# Reshaping a minibinder against GlcG

A lysine projects from a helix near an exposed strand edge of GlcG, placing a positive charge beside a patch of alanines and leucines. This protein, from Phenylobacterium sp. Root700, is the target of a 72-residue minibinder.

Target sequence: MSMIEATALGLSFGLARRLAASVLEHARATQLPPMTVAVLDAGGHPITLDREDGASILRPRMAIGKAYAALALGTSSRVVAEMALERPVFVSALAAMTENFTPSAGGGAGVVG

Starting binder: VDFEDARRSLASFLRRKLLKIADDGFEVEVEVDDDDDDDDDWDLVAQVFRNSSSKGGRESRFVIVLFVDRFR

Backbone model:
């Protein structure tokens, strides 16, 4: 039984922590600039949030907002970004109303390989 | 530092990790997003989710968002 399947509220803290740690280890091994990593549950609430030294203080809130936008609309971040381009007034109103909604900026997406 | 290769490597790495933990019936999507507010910033949004044909949308189990900040 997977950790995801065993947890009624979604991803367990232990697994979220290990995923975030693995991402950060990979980032250090590949010499990426400082990172912020947020793992959020199905309701858009952080399970873990790691901000490395030197990462912008805006990123934790932005990470929560991007995750919330995708979750709240029940769609991909690319679709949210497309909506922001096509209906900027509507998306801005959602962001103002919810305080946690950060639309994706657009760009390429998806699976590498 | 080759940031494009590192970004692709991170996205592939994350996708492989998530595919190992996703249950049957769940999909994994990792999307790279260019941030308009800084030329050198980028992020990844990863979701583990089910499509709901009766609802016409996706039901995510969790979301991971990563931001990479560029400093001079």
């Amino acid at each position: 039984m997977s950790m995801i399947e065993a947890t009624a509220l979604g991803l367990s803290f232990g697994l979220a922590r290990r995923l975030a740690a693995s991402v950060l280890e990979h980032a250090r091994a590949t010499q990426l600039p400082p990172m912020t990593v947020a793992v959020l549950d199905a309701g858009g609430h952080p399970i873990t949030l790691d901000r490395e030294d030197g990462a912008s203080i805006l990123r934790p809130r932005m990470a929560i907002g991007k995750a919330y936008a995708a979750l709240a609309l029940g769609t991909s971040s690319r679709v949210v970004a497309e909506m922001a381009l096509e209906r900027p007034v509507f998306v801005s109103a959602l962001a103002a109303m919810t305080e946690n909604f950060t639309p994706s900026a657009g760009g390429g997406a998806g699976v590498v390989g | 530092v080759d940031f494009e290769d590192a970004r692709r490597s991170l996205a592939s790495f994350l996708r492989r990790k998530l595919l190992k933990i996703a249950d049957d019936g769940f999909e994994v999507e990792v999307e790279v997003d260019d941030d308009d507010d800084d030329d050198d910033d980028w992020d990844l949004v990863a979701q583990v989710f089910r499509n709901s044909s009766s609802k016409g949308g996706r039901e995510s189990r969790f979301v991971i968002v990563l931001f990479v900040d560029r400093f001079r």

That lysine is target K66. The binder's third strand pairs with target T36, A38 and L40, while its helix lies across target L15, L19 and H26. All structures and binding outcomes here are computed predictions, not measurements. Each step is compared with the parent sequence, the best design so far, and its replacements carry forward only where stated.

## Step 1: R8V/R58Q/S60W/F67M

R8V/R58Q/S60W/F67M is predicted to impair binding. Binder Q58 loses arginine's hold on the target's G74–S76 loop, and M67 gives up target K66. These losses may outweigh the new packing of binder W60 on target G10.

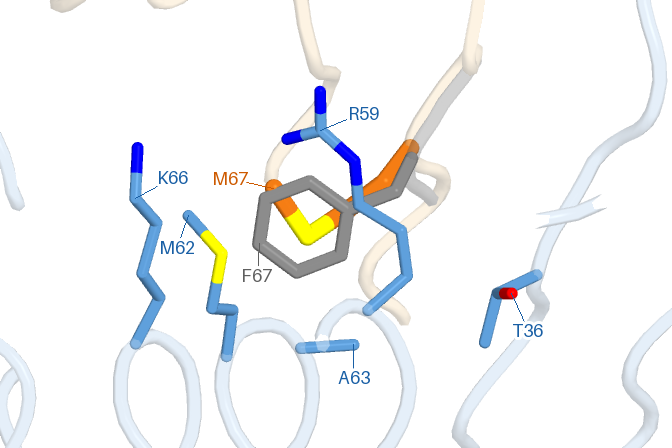
F67M near target R59, M62, A63 and K66, with the old side chain gray, the new one orange and target residues blue. The close-ups each come from a single predicted structure, whose polar contacts are dashed; the description keeps to bonds found in a majority of the models.

## Step 2: F3E/D69T

With F3E/D69T, predicted binding is essentially unchanged. Binder E3 still rests on target P33, while T69 loses aspartate's hydrogen bonds and its salt bridge to target R59. That loop network appears dispensable.

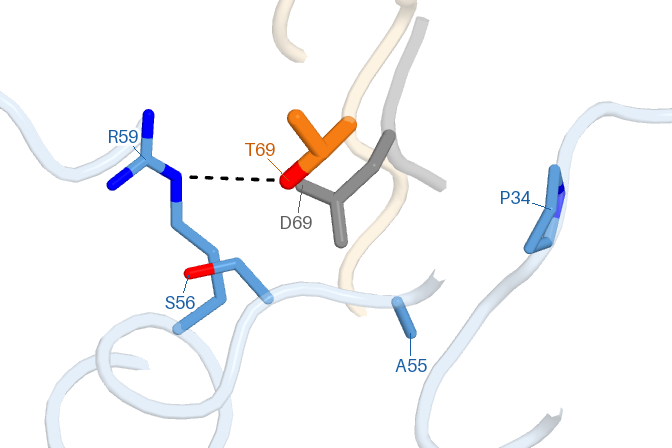
D69T beside target P34, S56 and R59.

## Step 3: D43G/L66I

D43G/L66I outperforms the parent sequence in silico and is carried forward. Binder I66 meets the same target residues as leucine: V23, M35 and V37. Binder G43 surrenders a salt bridge to target K66, against which binder D33 now packs. Isoleucine's preference for strands may help, but neither replacement is tested alone.

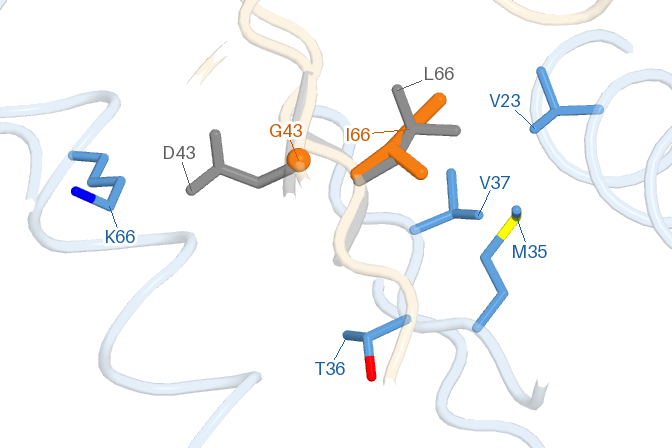
L66I and D43G with target V23, M35, V37 and K66.

## Step 4: E29D/V65I

E29D/V65I is predicted to destabilize the complex. Binder position 29 remains peripheral. In the third strand, I65 newly reaches target L40 and I64, but its neighbors V63 and F67 lose target A67 and M62, respectively. The extra bulk may disturb a close fit.

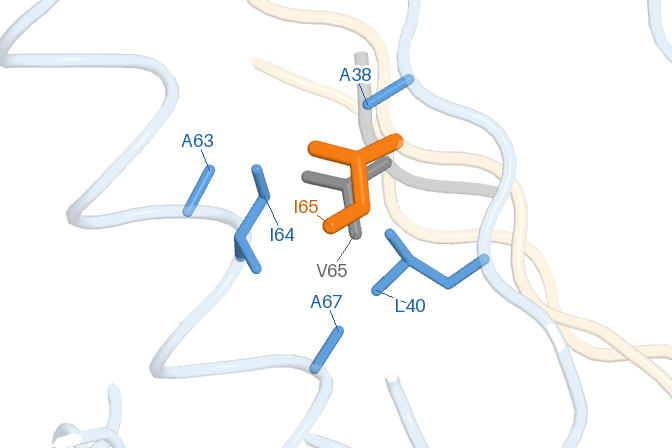
V65I among target L40, A63, I64 and A67.

## Step 5: D41L/V45L/D69N/R72Y

Predicted binding is weaker with D41L/V45L/D69N/R72Y. Binder positions 41 and 69 lose salt bridges to target R59, and L45 only grazes target S77. Binder Y72 gains target P33 and P34, and other aspartates form new bridges, so the contacts single out no cause.

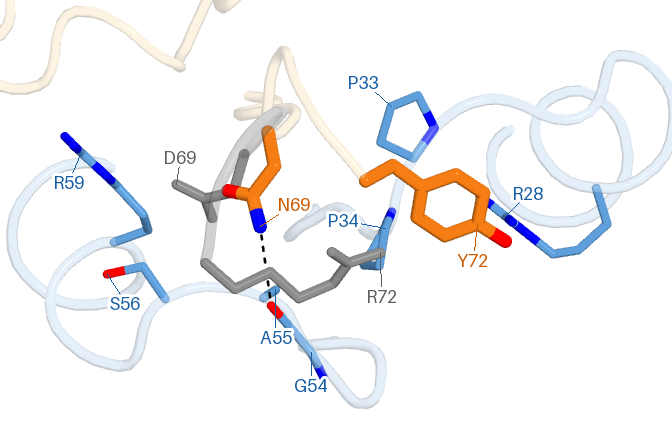
D69N and R72Y near target P33, P34, G54 and R59.

## Step 6: S9T/D36N/V65R/F67Y

S9T/D36N/V65R/F67Y underperforms in silico. Binder T9 drops the hydrogen bond to target H26, and Y67 loses target M62 and K66. Binder R65 hydrogen-bonds to target S77 but brings positive charge against K66, plausibly a poor trade for a compact valine.

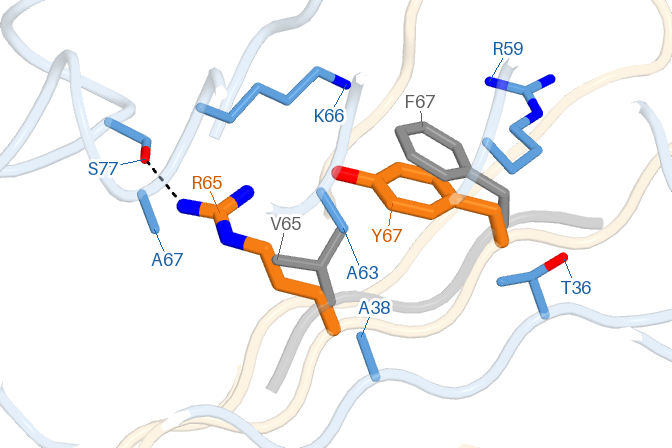
F67Y and V65R with target R59, A63, K66 and S77.

## Step 7: L10M/F13R

L10M/F13R performs about as well as the parent sequence in silico. On the binder helix, M10 exchanges target L32 for V23 and A27. Binder R13 keeps target H26 but releases S22, which binder K17 picks up. The gains and losses may cancel.

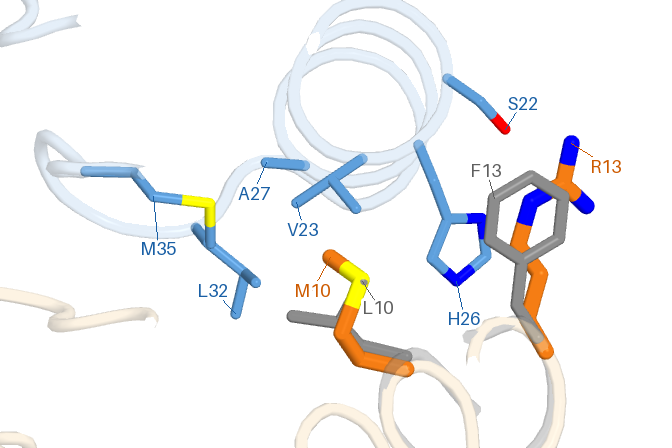
L10M and F13R facing target S22, V23, H26 and A27.

## Step 8: L10T/F62R

Predicted binding is much weaker with L10T/F62R. Binder T10 retains target H26 but loses L32 and M35. Binder R62 still lies against target L11, so a likely cost is placing a charge where phenylalanine covers a nonpolar surface.

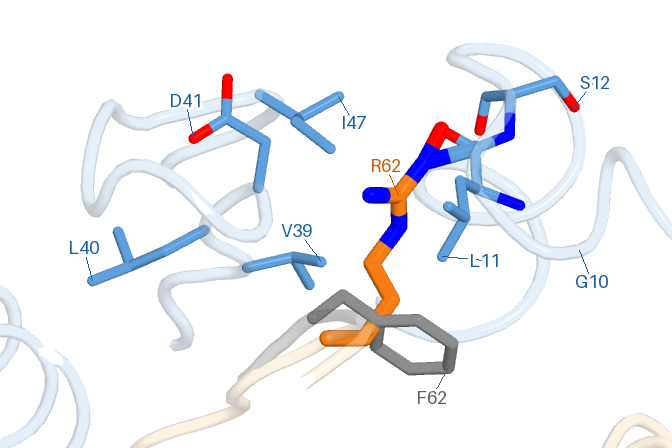
F62R near target L11, V39 and D41.

## Step 9: L10V/D69K

L10V/D69K is predicted to improve binding and joins the parent sequence. Binder V10 only brushes leucine's former partners. Binder K69 loses the bridge to target R59 but keeps its backbone bond to P34 and now packs there. Elsewhere, binder F13 gains target V23, and E31 forms a salt bridge with target R78. These indirect gains may matter, since the local contacts explain little.

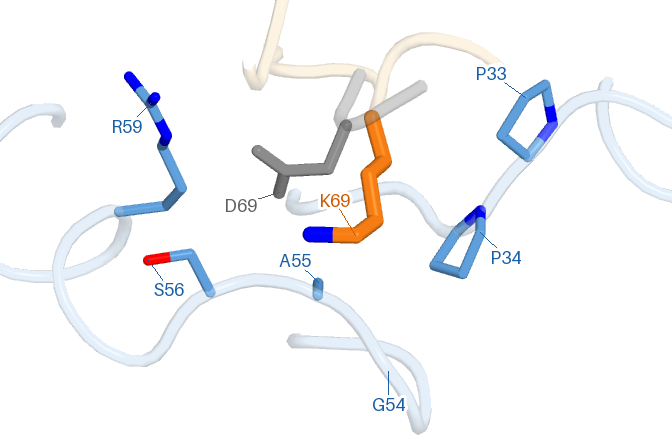
D69K beside target P34, G54 and R59.

## Step 10: K20E/Q47L/F67S/R70G

K20E/Q47L/F67S/R70G is predicted to destabilize the complex severely. Binder S67 keeps its strand pairing but no longer covers target M62, A63 or K66, and L47 cannot make glutamine's hydrogen bond to target T75. The binder shifts on the target, perhaps because these supports disappear together.

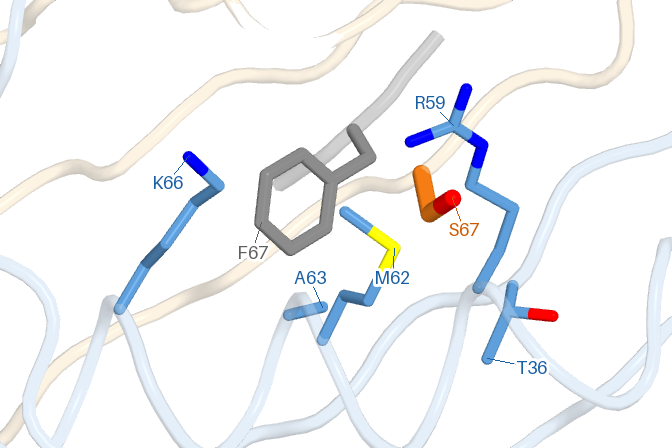
F67S with target T36, R59, M62, A63 and K66.

## Step 11: V1P/D40T/S60T/I64V

V1P/D40T/S60T/I64V is predicted to stabilize the complex, and all four replacements are kept. Binder T60 now packs against target L71, V64 preserves contact with target V39, and V63 adds packing on target L40. Binder P1 and T40 make little or no contact, making the strand replacements the likelier contributors.

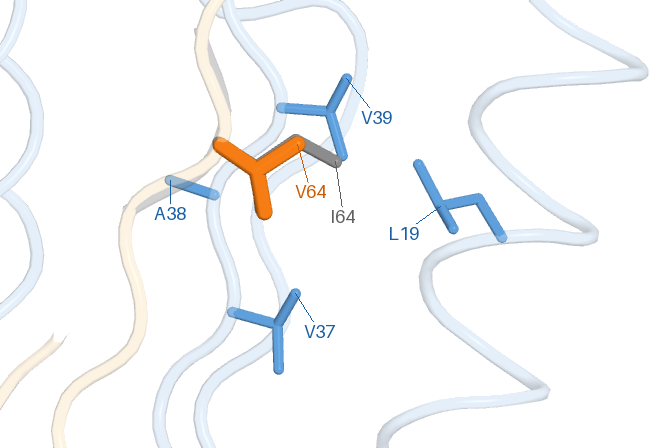
I64V near target L19, V37 and V39.

## Step 12: L14Y/T40Q/R58T/F71V

L14Y/T40Q/R58T/F71V underperforms by a wide margin in silico. Binder Y14 reaches target V23, but the binder moves, its F13 losing target S22 and V23 and its S9 losing target H26. Binder T58 also lets go of the target's G74–S76 loop. Both crowding by tyrosine and the missing arginine could contribute.

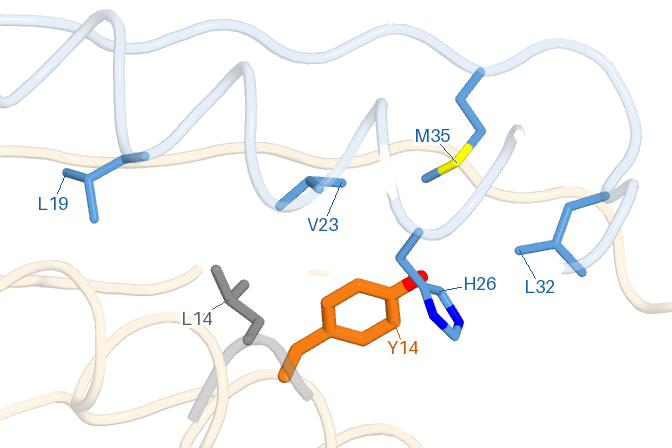
L14Y facing target L19, V23 and H26.

## Step 13: D33P/R58K/I66A/R70M

D33P/R58K/I66A/R70M is predicted to impair binding greatly. Binder P33 erases aspartate's salt bridge to target K66 and hydrogen bonds to S104 and A105; proline also suits strands poorly. Binder A66 hardly reaches target M35 and V37, K58 merely skims target G74, and the binder repositions. Any of these could be costly.

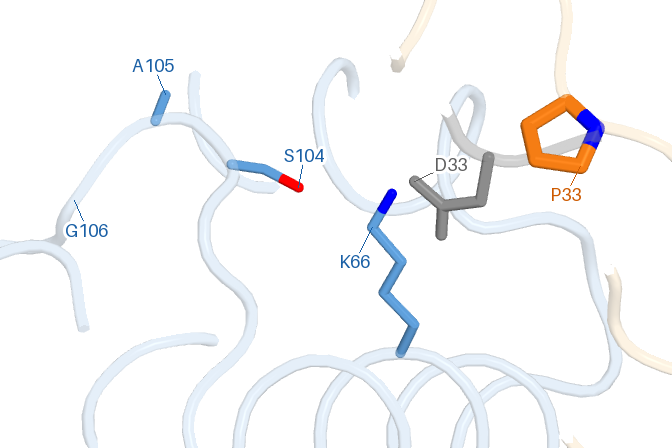
D33P beside target K66, S104, A105 and G106.

## Step 14: V63A/V65S

With V63A/V65S, predicted binding is far weaker. Both binder positions keep their backbone pairing, but position 63 loses packing on target L40 and A67, and S65 brings a hydroxyl against target A63. Although serine gains a hydrogen bond there, this patch seems to need nonpolar bulk.

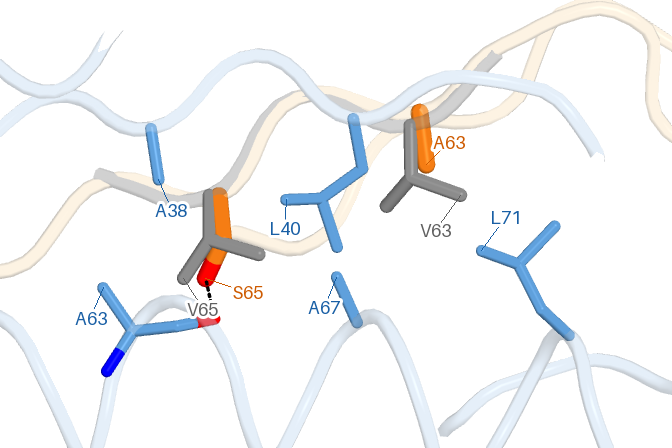
V65S and V63A among target L40, A63, A67 and L71.

## Step 15: D41A/F67L

D41A/F67L leaves predicted binding about level. Binder L67 retains all of phenylalanine's partners, suggesting that an aromatic ring is optional. Binder A41 loses the bridge to target R59, but binder D37 and D39 take over.

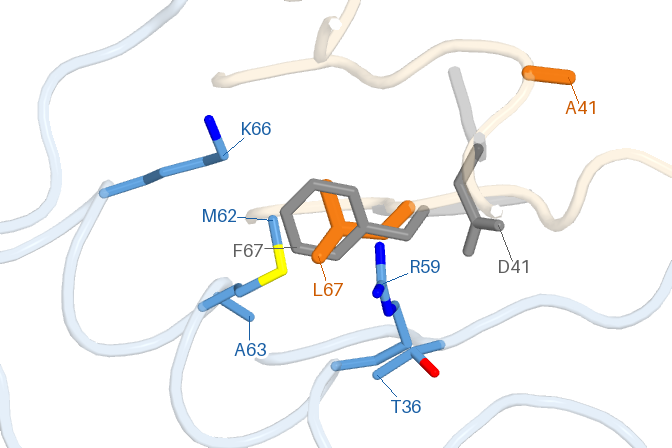
F67L and D41A with target R59, M62, A63 and K66.

## Step 16: A11S/F62W

A11S/F62W underperforms the parent sequence in silico. Binder S11 loses only a marginal contact, while W62 keeps target L11 and adds G10. Elsewhere, binder I21, E29 and E31 lose packing, hinting that the larger ring unsettles the wider interface.

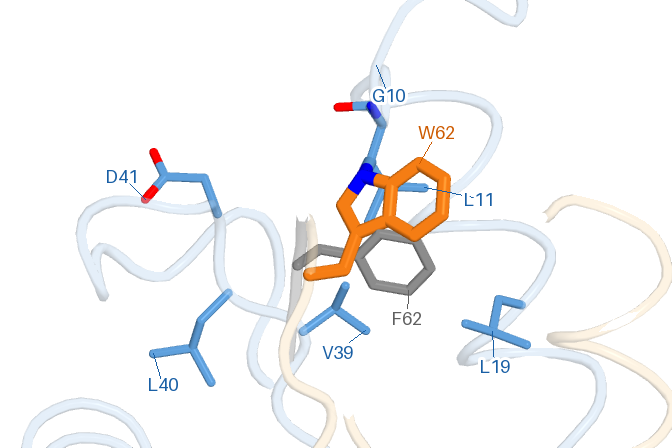
F62W near target G10, L11 and L19.

## The resulting design

The best design comes from step 11 and carries V1P/L10V/D40T/D43G/S60T/I64V/L66I/D69K. It far outperforms the starting binder in silico, and its interface is predicted with confidence.

Final binder: PDFEDARRSVASFLRRKLLKIADDGFEVEVEVDDDDDDDTDWGLVAQVFRNSSSKGGRETRFVVVIFVKRFR

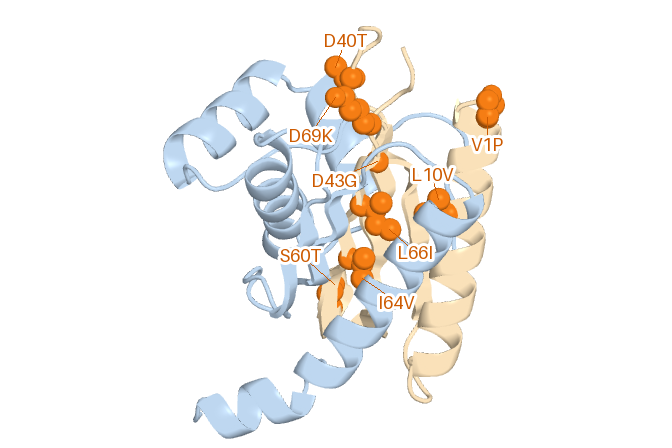
The final complex, with the target pale blue, the binder pale orange and side chains that differ from the start as orange spheres.

## What this target wants

Because replacements always come in groups, individual preferences are inferences. The predictions favor a binder strand paired along target T36–L40 and lined with compact, branched side chains: threonine at 60, valines at 63 through 65, and isoleucine at 66. They also favor phenylalanine at binder position 62, and phenylalanine or leucine at 67 to reach target M62 and K66.

Around this core, the favored designs keep binder D33 against target K66, R58 on the target's G74–S76 loop, and Q47 bonded to target T75. On the binder helix, S9 meets target H26, while L18 and I21 cover target L19. Binder positions 41, 43 and 69 need not be acidic.

The predictions disfavor designs that shrink the strand's hydrophobic core to alanine or serine, enlarge binder positions 14, 62 or 65, put arginine at 62 or 65, introduce proline at 33, or replace R58.